# Substitutions in a minibinder against a pyrroline-5-carboxylate reductase domain

The target was a Propionibacteriales protein containing a pyrroline-5-carboxylate reductase catalytic N-terminal domain.

Target sequence: MTSIGVLGTGVVGRTFAARLAELGVDVLVGARTAESPSLEPVAALGVRTGSFADAVAHAAVIVNATNGLHSIAALESVGAGALAGKTLIDVSNELQPVEGGYPKPLASTDDSLGQRIQAAFPDLRVVKSLNTMNCTVMVDPSIVEGDHVVFLSGDDAAAKDQARELLALLGWRPVQIIDLGGIDTAAAVEMTMSLWMRVTIARGSDAPRFNWAINSG

Starting 69-residue minibinder: MDFEEMIQILKALGDFFGFDKKELEKSIKELRKLYEKIEKNGGGNSEKDQKKLEKLAYKKMKKMLDKIN

A model of the two together, with the target as the first chain:
């Protein structure tokens, strides 16, 4: 895996871009337009920048690091033709702020962003992954001790193999990767944000980074 | 939602997304200034004061989430 497109110029997108560049990947980070001011901090990392369409054209594997509330609009601006046959590794969370309450993940048992993206772009090979953890853990699993886990959800086996290649490049070992099945399983991982928030608050703001682990009896 | 819980939510979002620490601290400081102003003026009992705090916290939370883009 020698080139990757990254959608989104925020903290998650920049974290992926910086780490992938350190690992020798030819990265192109895309924004709404190639002239977006949000690309300035990304260009300072020494990576390629452009529009969303430029990032999609750049590689066979694309990381969606856009705000989950806006991911479909970003992909619509690229267009189904350019997306066809690509693998989209969706690391985003669709999280609605709430006045006087905890932010709300929008996934439910029968609905998820991953499912909606796959339905909107039938020829795009969507894989939901990595959305269950802090972005620094996504790109460097060594900062958390033990066999903590990352999930895969998607309908296309070859696309999930490409996701495994990205995960291995970032330092994830095969024992850490749990394939949940089809894209319909993305709802489960998208709902974890509620639990993550409660655990984080219960542990306190000075607690070390954490991730989920499966401990078998 | 009380003031400390609003702060904990902002910190948790900052931790999850790896947000700029200075920007996070600035947002918390602005919310704390409002809280302290309300407390200084007799504890700010009205529903209006509580809604003002919640609205500012909501604004800061939305700003942080929008920066994921």

All structures, gains, losses and neutral effects described here were computed, not measured.

The binder's first helix placed Phe16 against target Asn93, Met133, Met193 and Trp196. Its third helix followed the target loop from Pro97 to Pro103, and its C-terminus reached target Gly10 and Asn67. Each trial was compared with the baseline, the best design up to that point.

## Trial 1: F17G

My read of the prediction for F17G was a probable gain in affinity. Binder Phe17 had rested against target Leu95, whereas glycine only grazed target Val11 and Cys135. Elsewhere, binder Lys51 gained a salt bridge to target Glu99, and binder Asp66 a hydrogen bond to target Asn67. Removing the ring may have let the binder settle more comfortably. F17G entered the baseline.

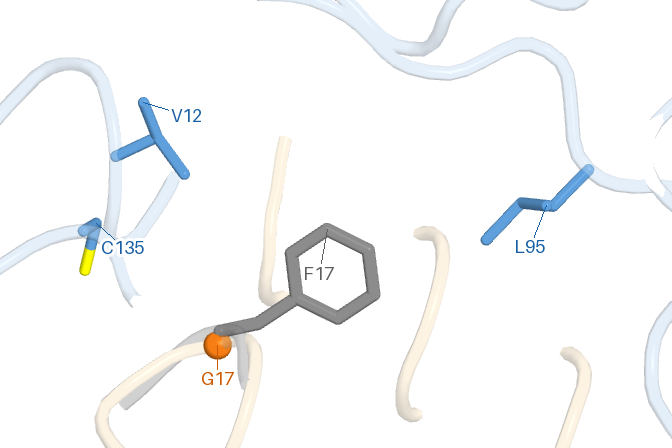
F17G, with the old side chain gray, the new residue orange, and target Val12, Leu95 and Cys135 blue. Only one of the repeated predictions is pictured each time, with dashes for its possible hydrogen bonds; a bond that most other predictions lack is treated as absent in the text.

## Trial 2: I9K/L13K/F16W/E54P

With these substitutions, predicted association deteriorated sharply, and the baseline stood. No reliable pose emerged. Lysines on a hydrophobic face, a larger ring in binder Phe16's pocket and a proline within a helix were all plausible causes.

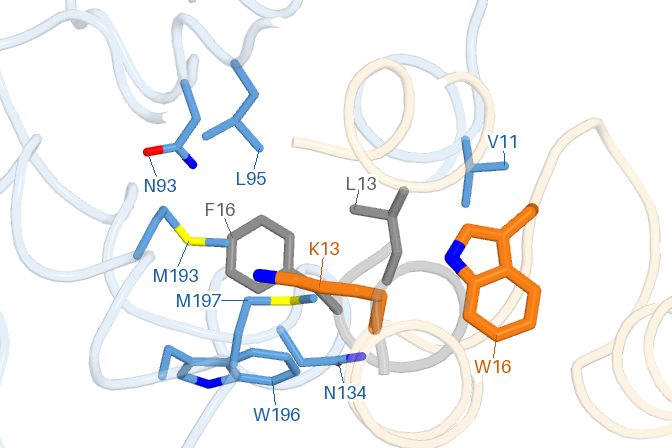
F16W and L13K laid onto the earlier pose, near target Leu95, Met193, Trp196 and Met197.

## Trial 3: M1H/F16I/K51Q/E54D

Modelled with the target, this variant seemed a much weaker binder and was dropped. It could not be placed with confidence. Losing binder Phe16's ring or Lys51's salt bridge to target Glu99 may have mattered, but neither was tested alone.

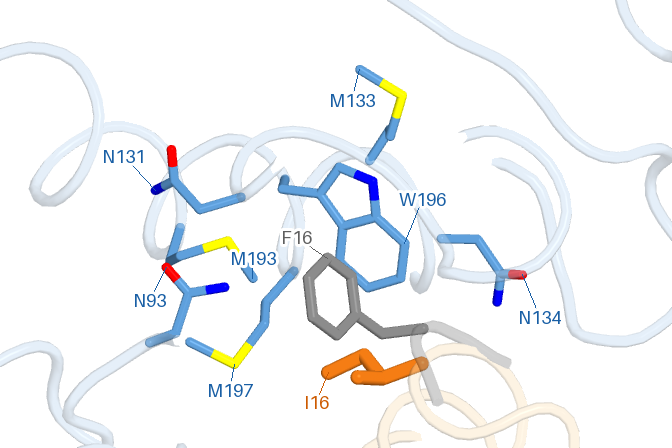
F16I among target Met133, Met193 and Trp196.

## Trial 4: M61Q

The M61Q variant was predicted to bind about equally well and was not kept. Like methionine, glutamine lay against target Pro97 and Pro103, and it added hydrogen bonds to the target backbone at Val98 and Gly101. The cost of stripping water from an amide may have offset them.

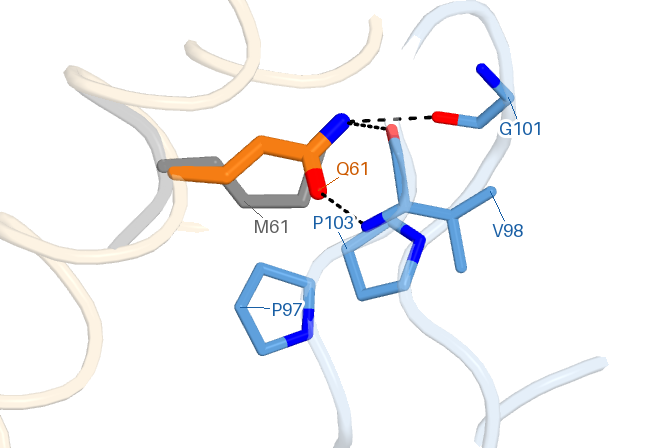
M61Q beside target Pro97, Val98, Gly101 and Pro103.

## Trial 5: M1S/K55N/K62R/K67R

This sequence bound far more loosely in the model and was rejected. Binder Met1 had covered target Gly100, Gly101 and Tyr102, while serine found no lasting contact. The other three positions kept their contacts, making M1S a suspect, though an unproven one.

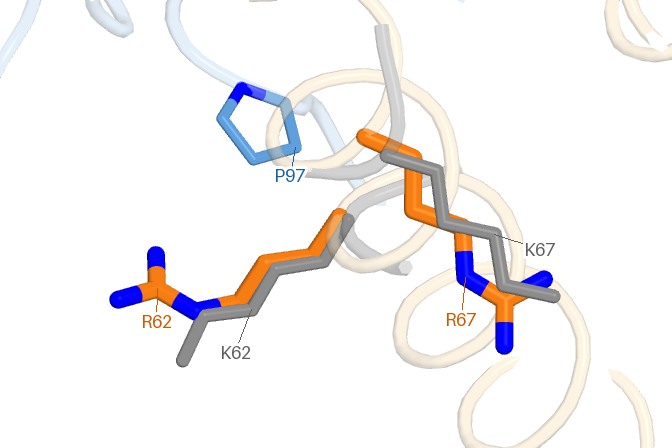
K67R and K62R, with target Pro97.

## Trial 6: L65R

The prediction for L65R read as a probable loss in affinity, so leucine stayed. Arginine traded packing against target Leu95 and Pro97 for hydrogen bonds to target Asn67 and the Asn93 backbone. Those polar bonds apparently could not replace the hydrophobic contact.

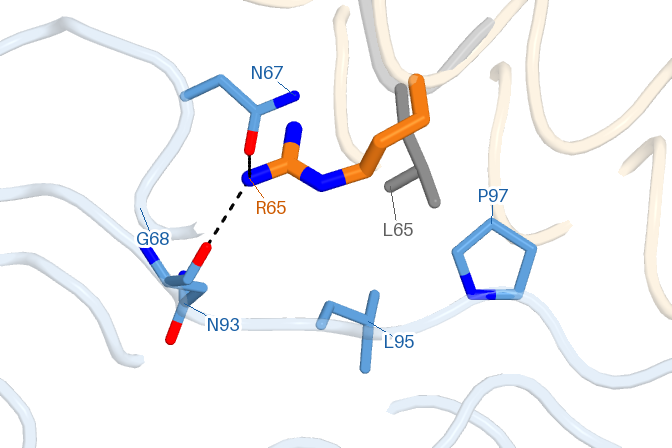
L65R near target Asn67, Asn93, Leu95 and Pro97.

## Trial 7: K11E/D15E/G18K/K55L

With this set, computed association seemed to hold. Binder Glu15 preserved aspartate's salt bridge to target Arg209 and also reached target Thr200. Binder Lys18 and Leu55 met target Thr136 and Glu99, respectively, but binder Lys51 lost its salt bridge. These changes may have cancelled, and the baseline remained.

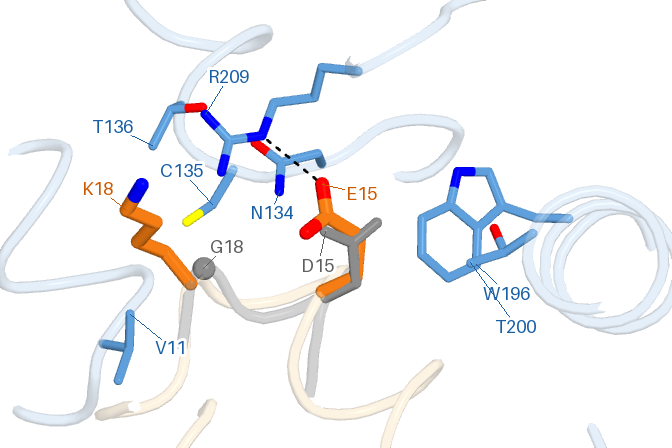
D15E and G18K near target Asn134, Thr136, Thr200 and Arg209.

## Trial 8: K62E

The modelled K62E variant seemed no different as a binder and was set aside. Both side chains leaned on target Pro97, suggesting that their carbon stems mattered more there than their charge.

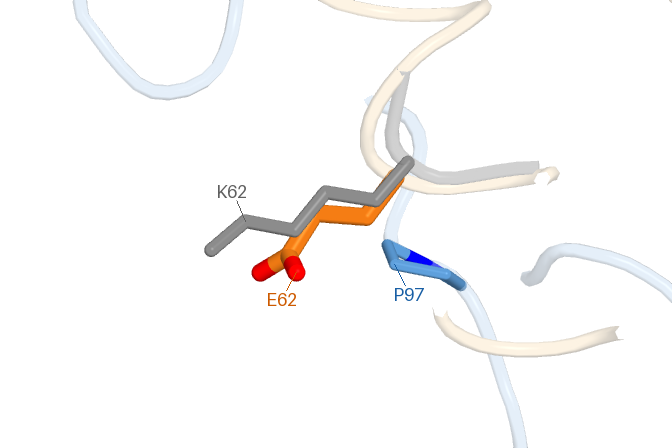
K62E against target Pro97.

## Trial 9: N69Y

The N69Y variant was predicted to bind better. The binder's terminal asparagine had touched target Thr66 and Asn67 and made a backbone hydrogen bond with Gly10. Tyrosine gave up that bond but extended the packing to target Val12, Ala65, Ser92 and Asn93, hydrogen-bonding to Asn93's backbone and side chain. A ring with a polar tip plausibly suited this partly polar recess. N69Y joined F17G in the baseline.

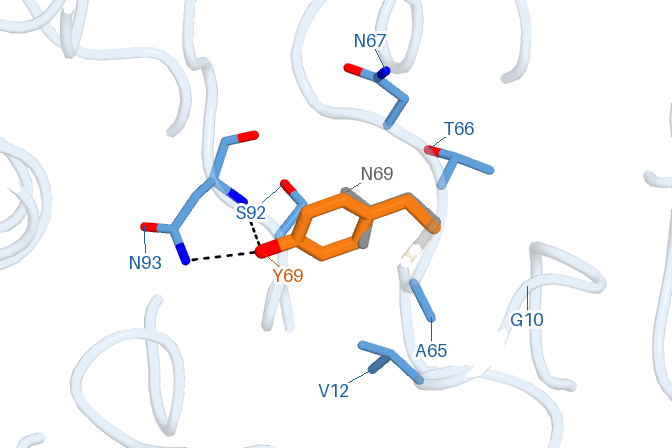
N69Y among target Val12, Ala65, Thr66, Asn67, Ser92 and Asn93.

## Trial 10: L65I

The sequence containing L65I bound with unchanged predicted tightness and was not adopted. Isoleucine kept leucine's contact with target Pro97 but not Leu95, apparently retaining enough hydrophobic packing.

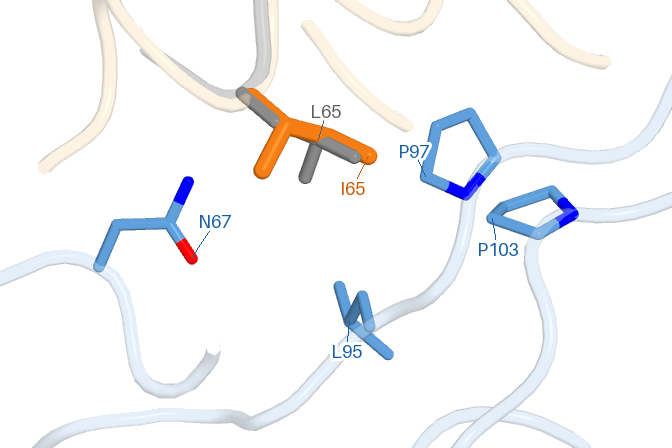
L65I near target Leu95 and Pro97.

## Trial 11: G17Y/G18S/I68V/Y69N

My read of this prediction was probably no real difference, leaving the baseline intact. Restoring binder Asn69 reduced that position's contacts to target Asn67. Meanwhile, binder Tyr17 met target Val12, binder Ser18 hydrogen-bonded to target Asn134, and binder Val68 packed against target Val11. Together these may have compensated for the lost terminal ring.

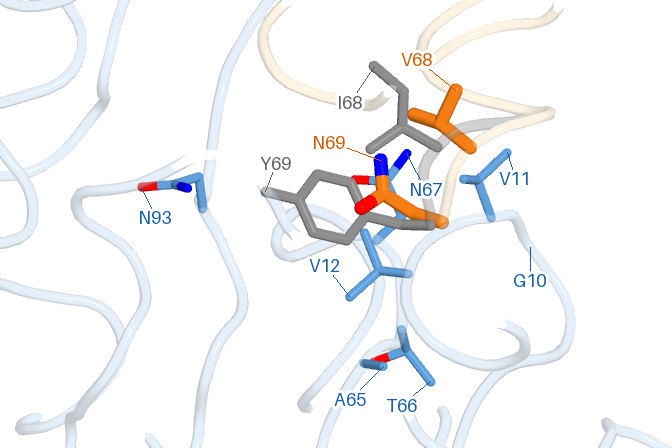
Y69N and I68V near target Val11, Val12, Asn67 and Asn93.

## Trial 12: Q8L

With Q8L, modelled association seemed to hold, and glutamine stayed. Both residues touched target Ile201, so greater hydrophobicity brought no evident benefit.

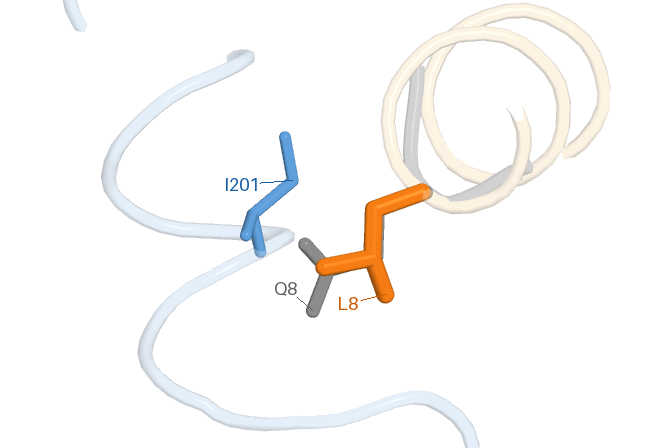
Q8L beside target Ile201.

## Trial 13: G17W

The G17W variant, modelled in complex, seemed a far weaker binder and was discarded. Where glycine had made little contact, tryptophan pressed against target Leu95 and Trp196. Binder Asp15 lost its packing on that Trp196, and binder Phe16's backbone hydrogen bond moved from target Cys135 to Asn134. Bulk directed toward target Leu95, as with the original phenylalanine, may have unseated the helix; trial 11's tyrosine had faced target Val12 instead.

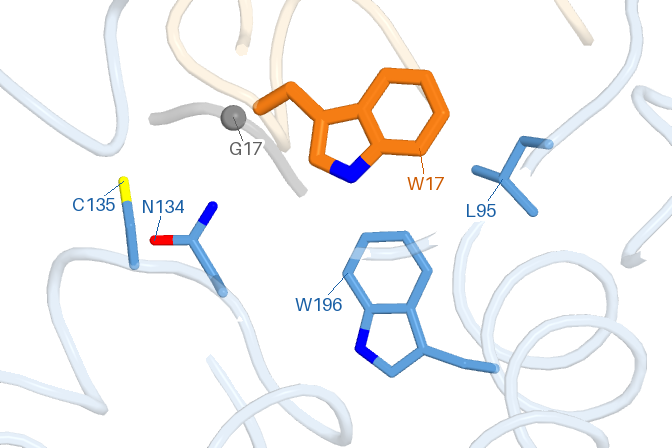
G17W near target Leu95, Asn134, Cys135 and Trp196.

## Trial 14: G43T

The G43T variant was expected to bind about equally well and was not retained. Neither residue in this binder loop made lasting contact with the target.

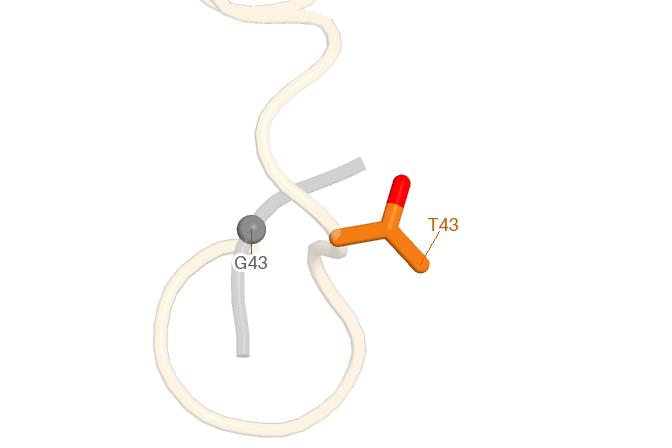
G43T, with no target residue close enough to draw.

## Trial 15: L65W

The sequence containing L65W bound just as tightly in the model, and the baseline stood. Tryptophan kept contact with target Leu95, left Pro97, and reached Asn93 and Met193. This binder position appeared to accept extra hydrophobic bulk without rewarding it.

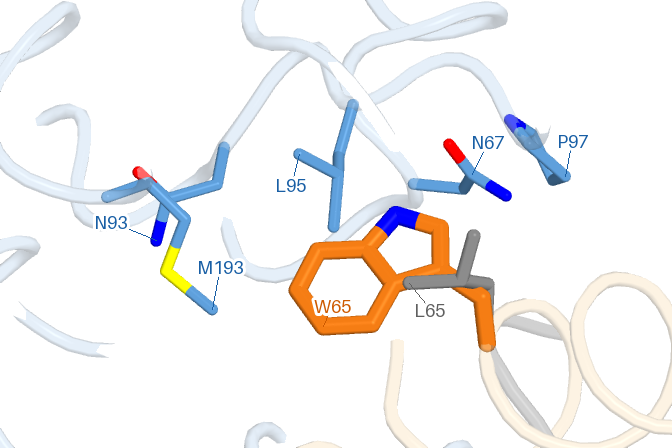
L65W among target Asn93, Leu95, Pro97 and Met193.

## Trial 16: Q8R

The prediction for Q8R suggested no real difference, so glutamine again stayed. Arginine rested on target Ile201 as glutamine and leucine had, implying a tolerant position.

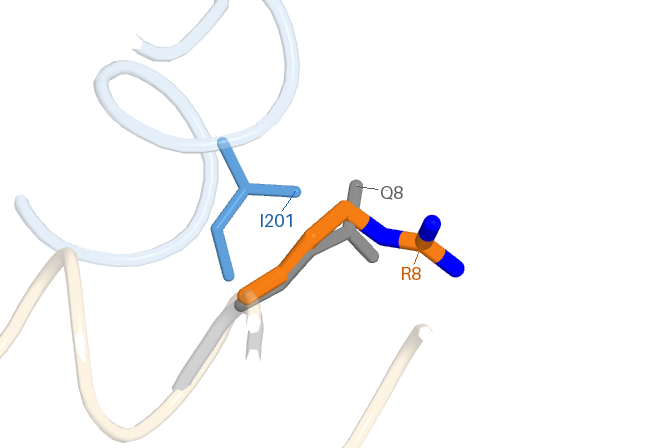
Q8R beside target Ile201.

## Trial 17: A12V/E54R/Y58N/M61L

With this combination, predicted association deteriorated greatly, and the variant was dropped. Binder Asn58 lost tyrosine's contacts with target Pro97 and Val98, while binder Arg54 and Leu61 preserved the earlier packing. Binder Val12 faced target Met197, Thr200 and Ile201, as alanine had. Its branched side chain might have crowded them, but the contacts did not single out a cause.

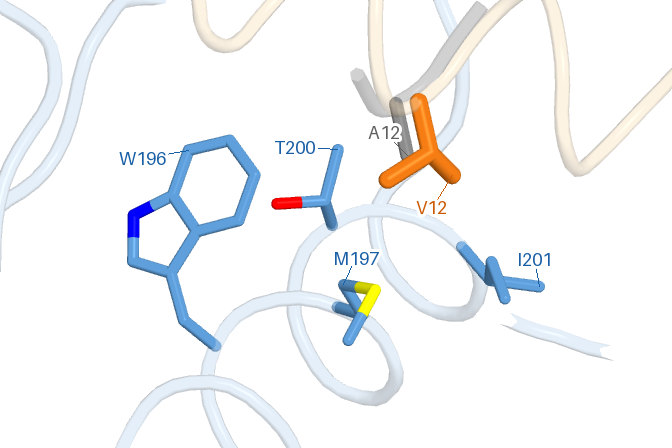
A12V against target Trp196, Met197, Thr200 and Ile201.

## Trial 18: Y58A/M61Q/K62E/L65I

Modelled with the target, this variant seemed a stronger binder and became the baseline. Binder Ala58 kept only the contact with target Glu99, while binder Gln61 again hydrogen-bonded to the target backbone at Val98 and Gly101. Binder Glu62 stayed on target Pro97, and binder Ile65 on target Leu95.

M61Q, K62E and L65I had each been neutral alone, and Y58A was never isolated. The smaller alanine perhaps helped the target loop settle around the glutamine, but the gain belonged to the combination.

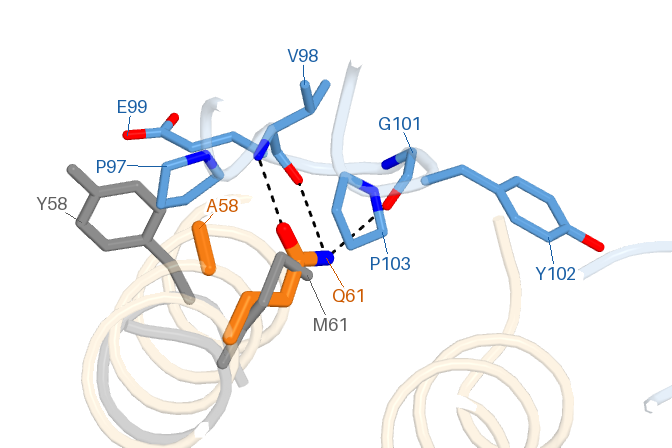
M61Q and Y58A along target Pro97, Val98, Glu99, Gly101 and Pro103.

## The final design

The best design carried F17G/Y58A/M61Q/K62E/L65I/N69Y. Its interface was modelled with confidence, and it was predicted to bind far better than the starting design.

Final sequence: MDFEEMIQILKALGDFGGFDKKELEKSIKELRKLYEKIEKNGGGNSEKDQKKLEKLAAKKQEKMIDKIY

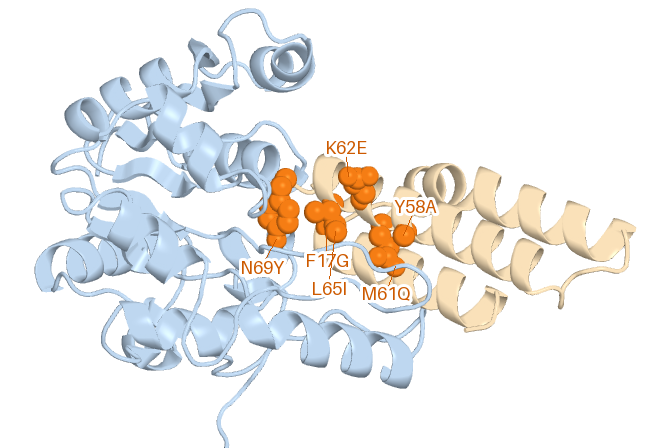
The final complex, with the target pale blue, the binder pale orange, and side chains that differ from the start as orange spheres.

## What the predictions favored

On the binder's first helix, the predictions favored glycine at position 17, beside Phe16 in the pocket of target Met133, Met193 and Trp196. Binder Met1, Ile9, Ala12 and Leu13 supplied further nonpolar packing. Variants that replaced these or Phe16 fared much worse, although always with other substitutions present.

Along the target's Leu95 to Pro103 loop, they favored binder Ala58, Gln61, Glu62 and Ile65 together, with glutamine's amide bonding to the target backbone. At the binder's C-terminus, they favored Tyr69 reaching target Asn93, next to backbone hydrogen bonds from binder positions 67 and 68 to target Val11 and Val12.

Binder positions 8, 43 and 62 tolerated the single substitutions tried. The predictions argued against arginine in place of a hydrophobic residue at binder position 65, and against a large ring at position 17 directed toward target Leu95.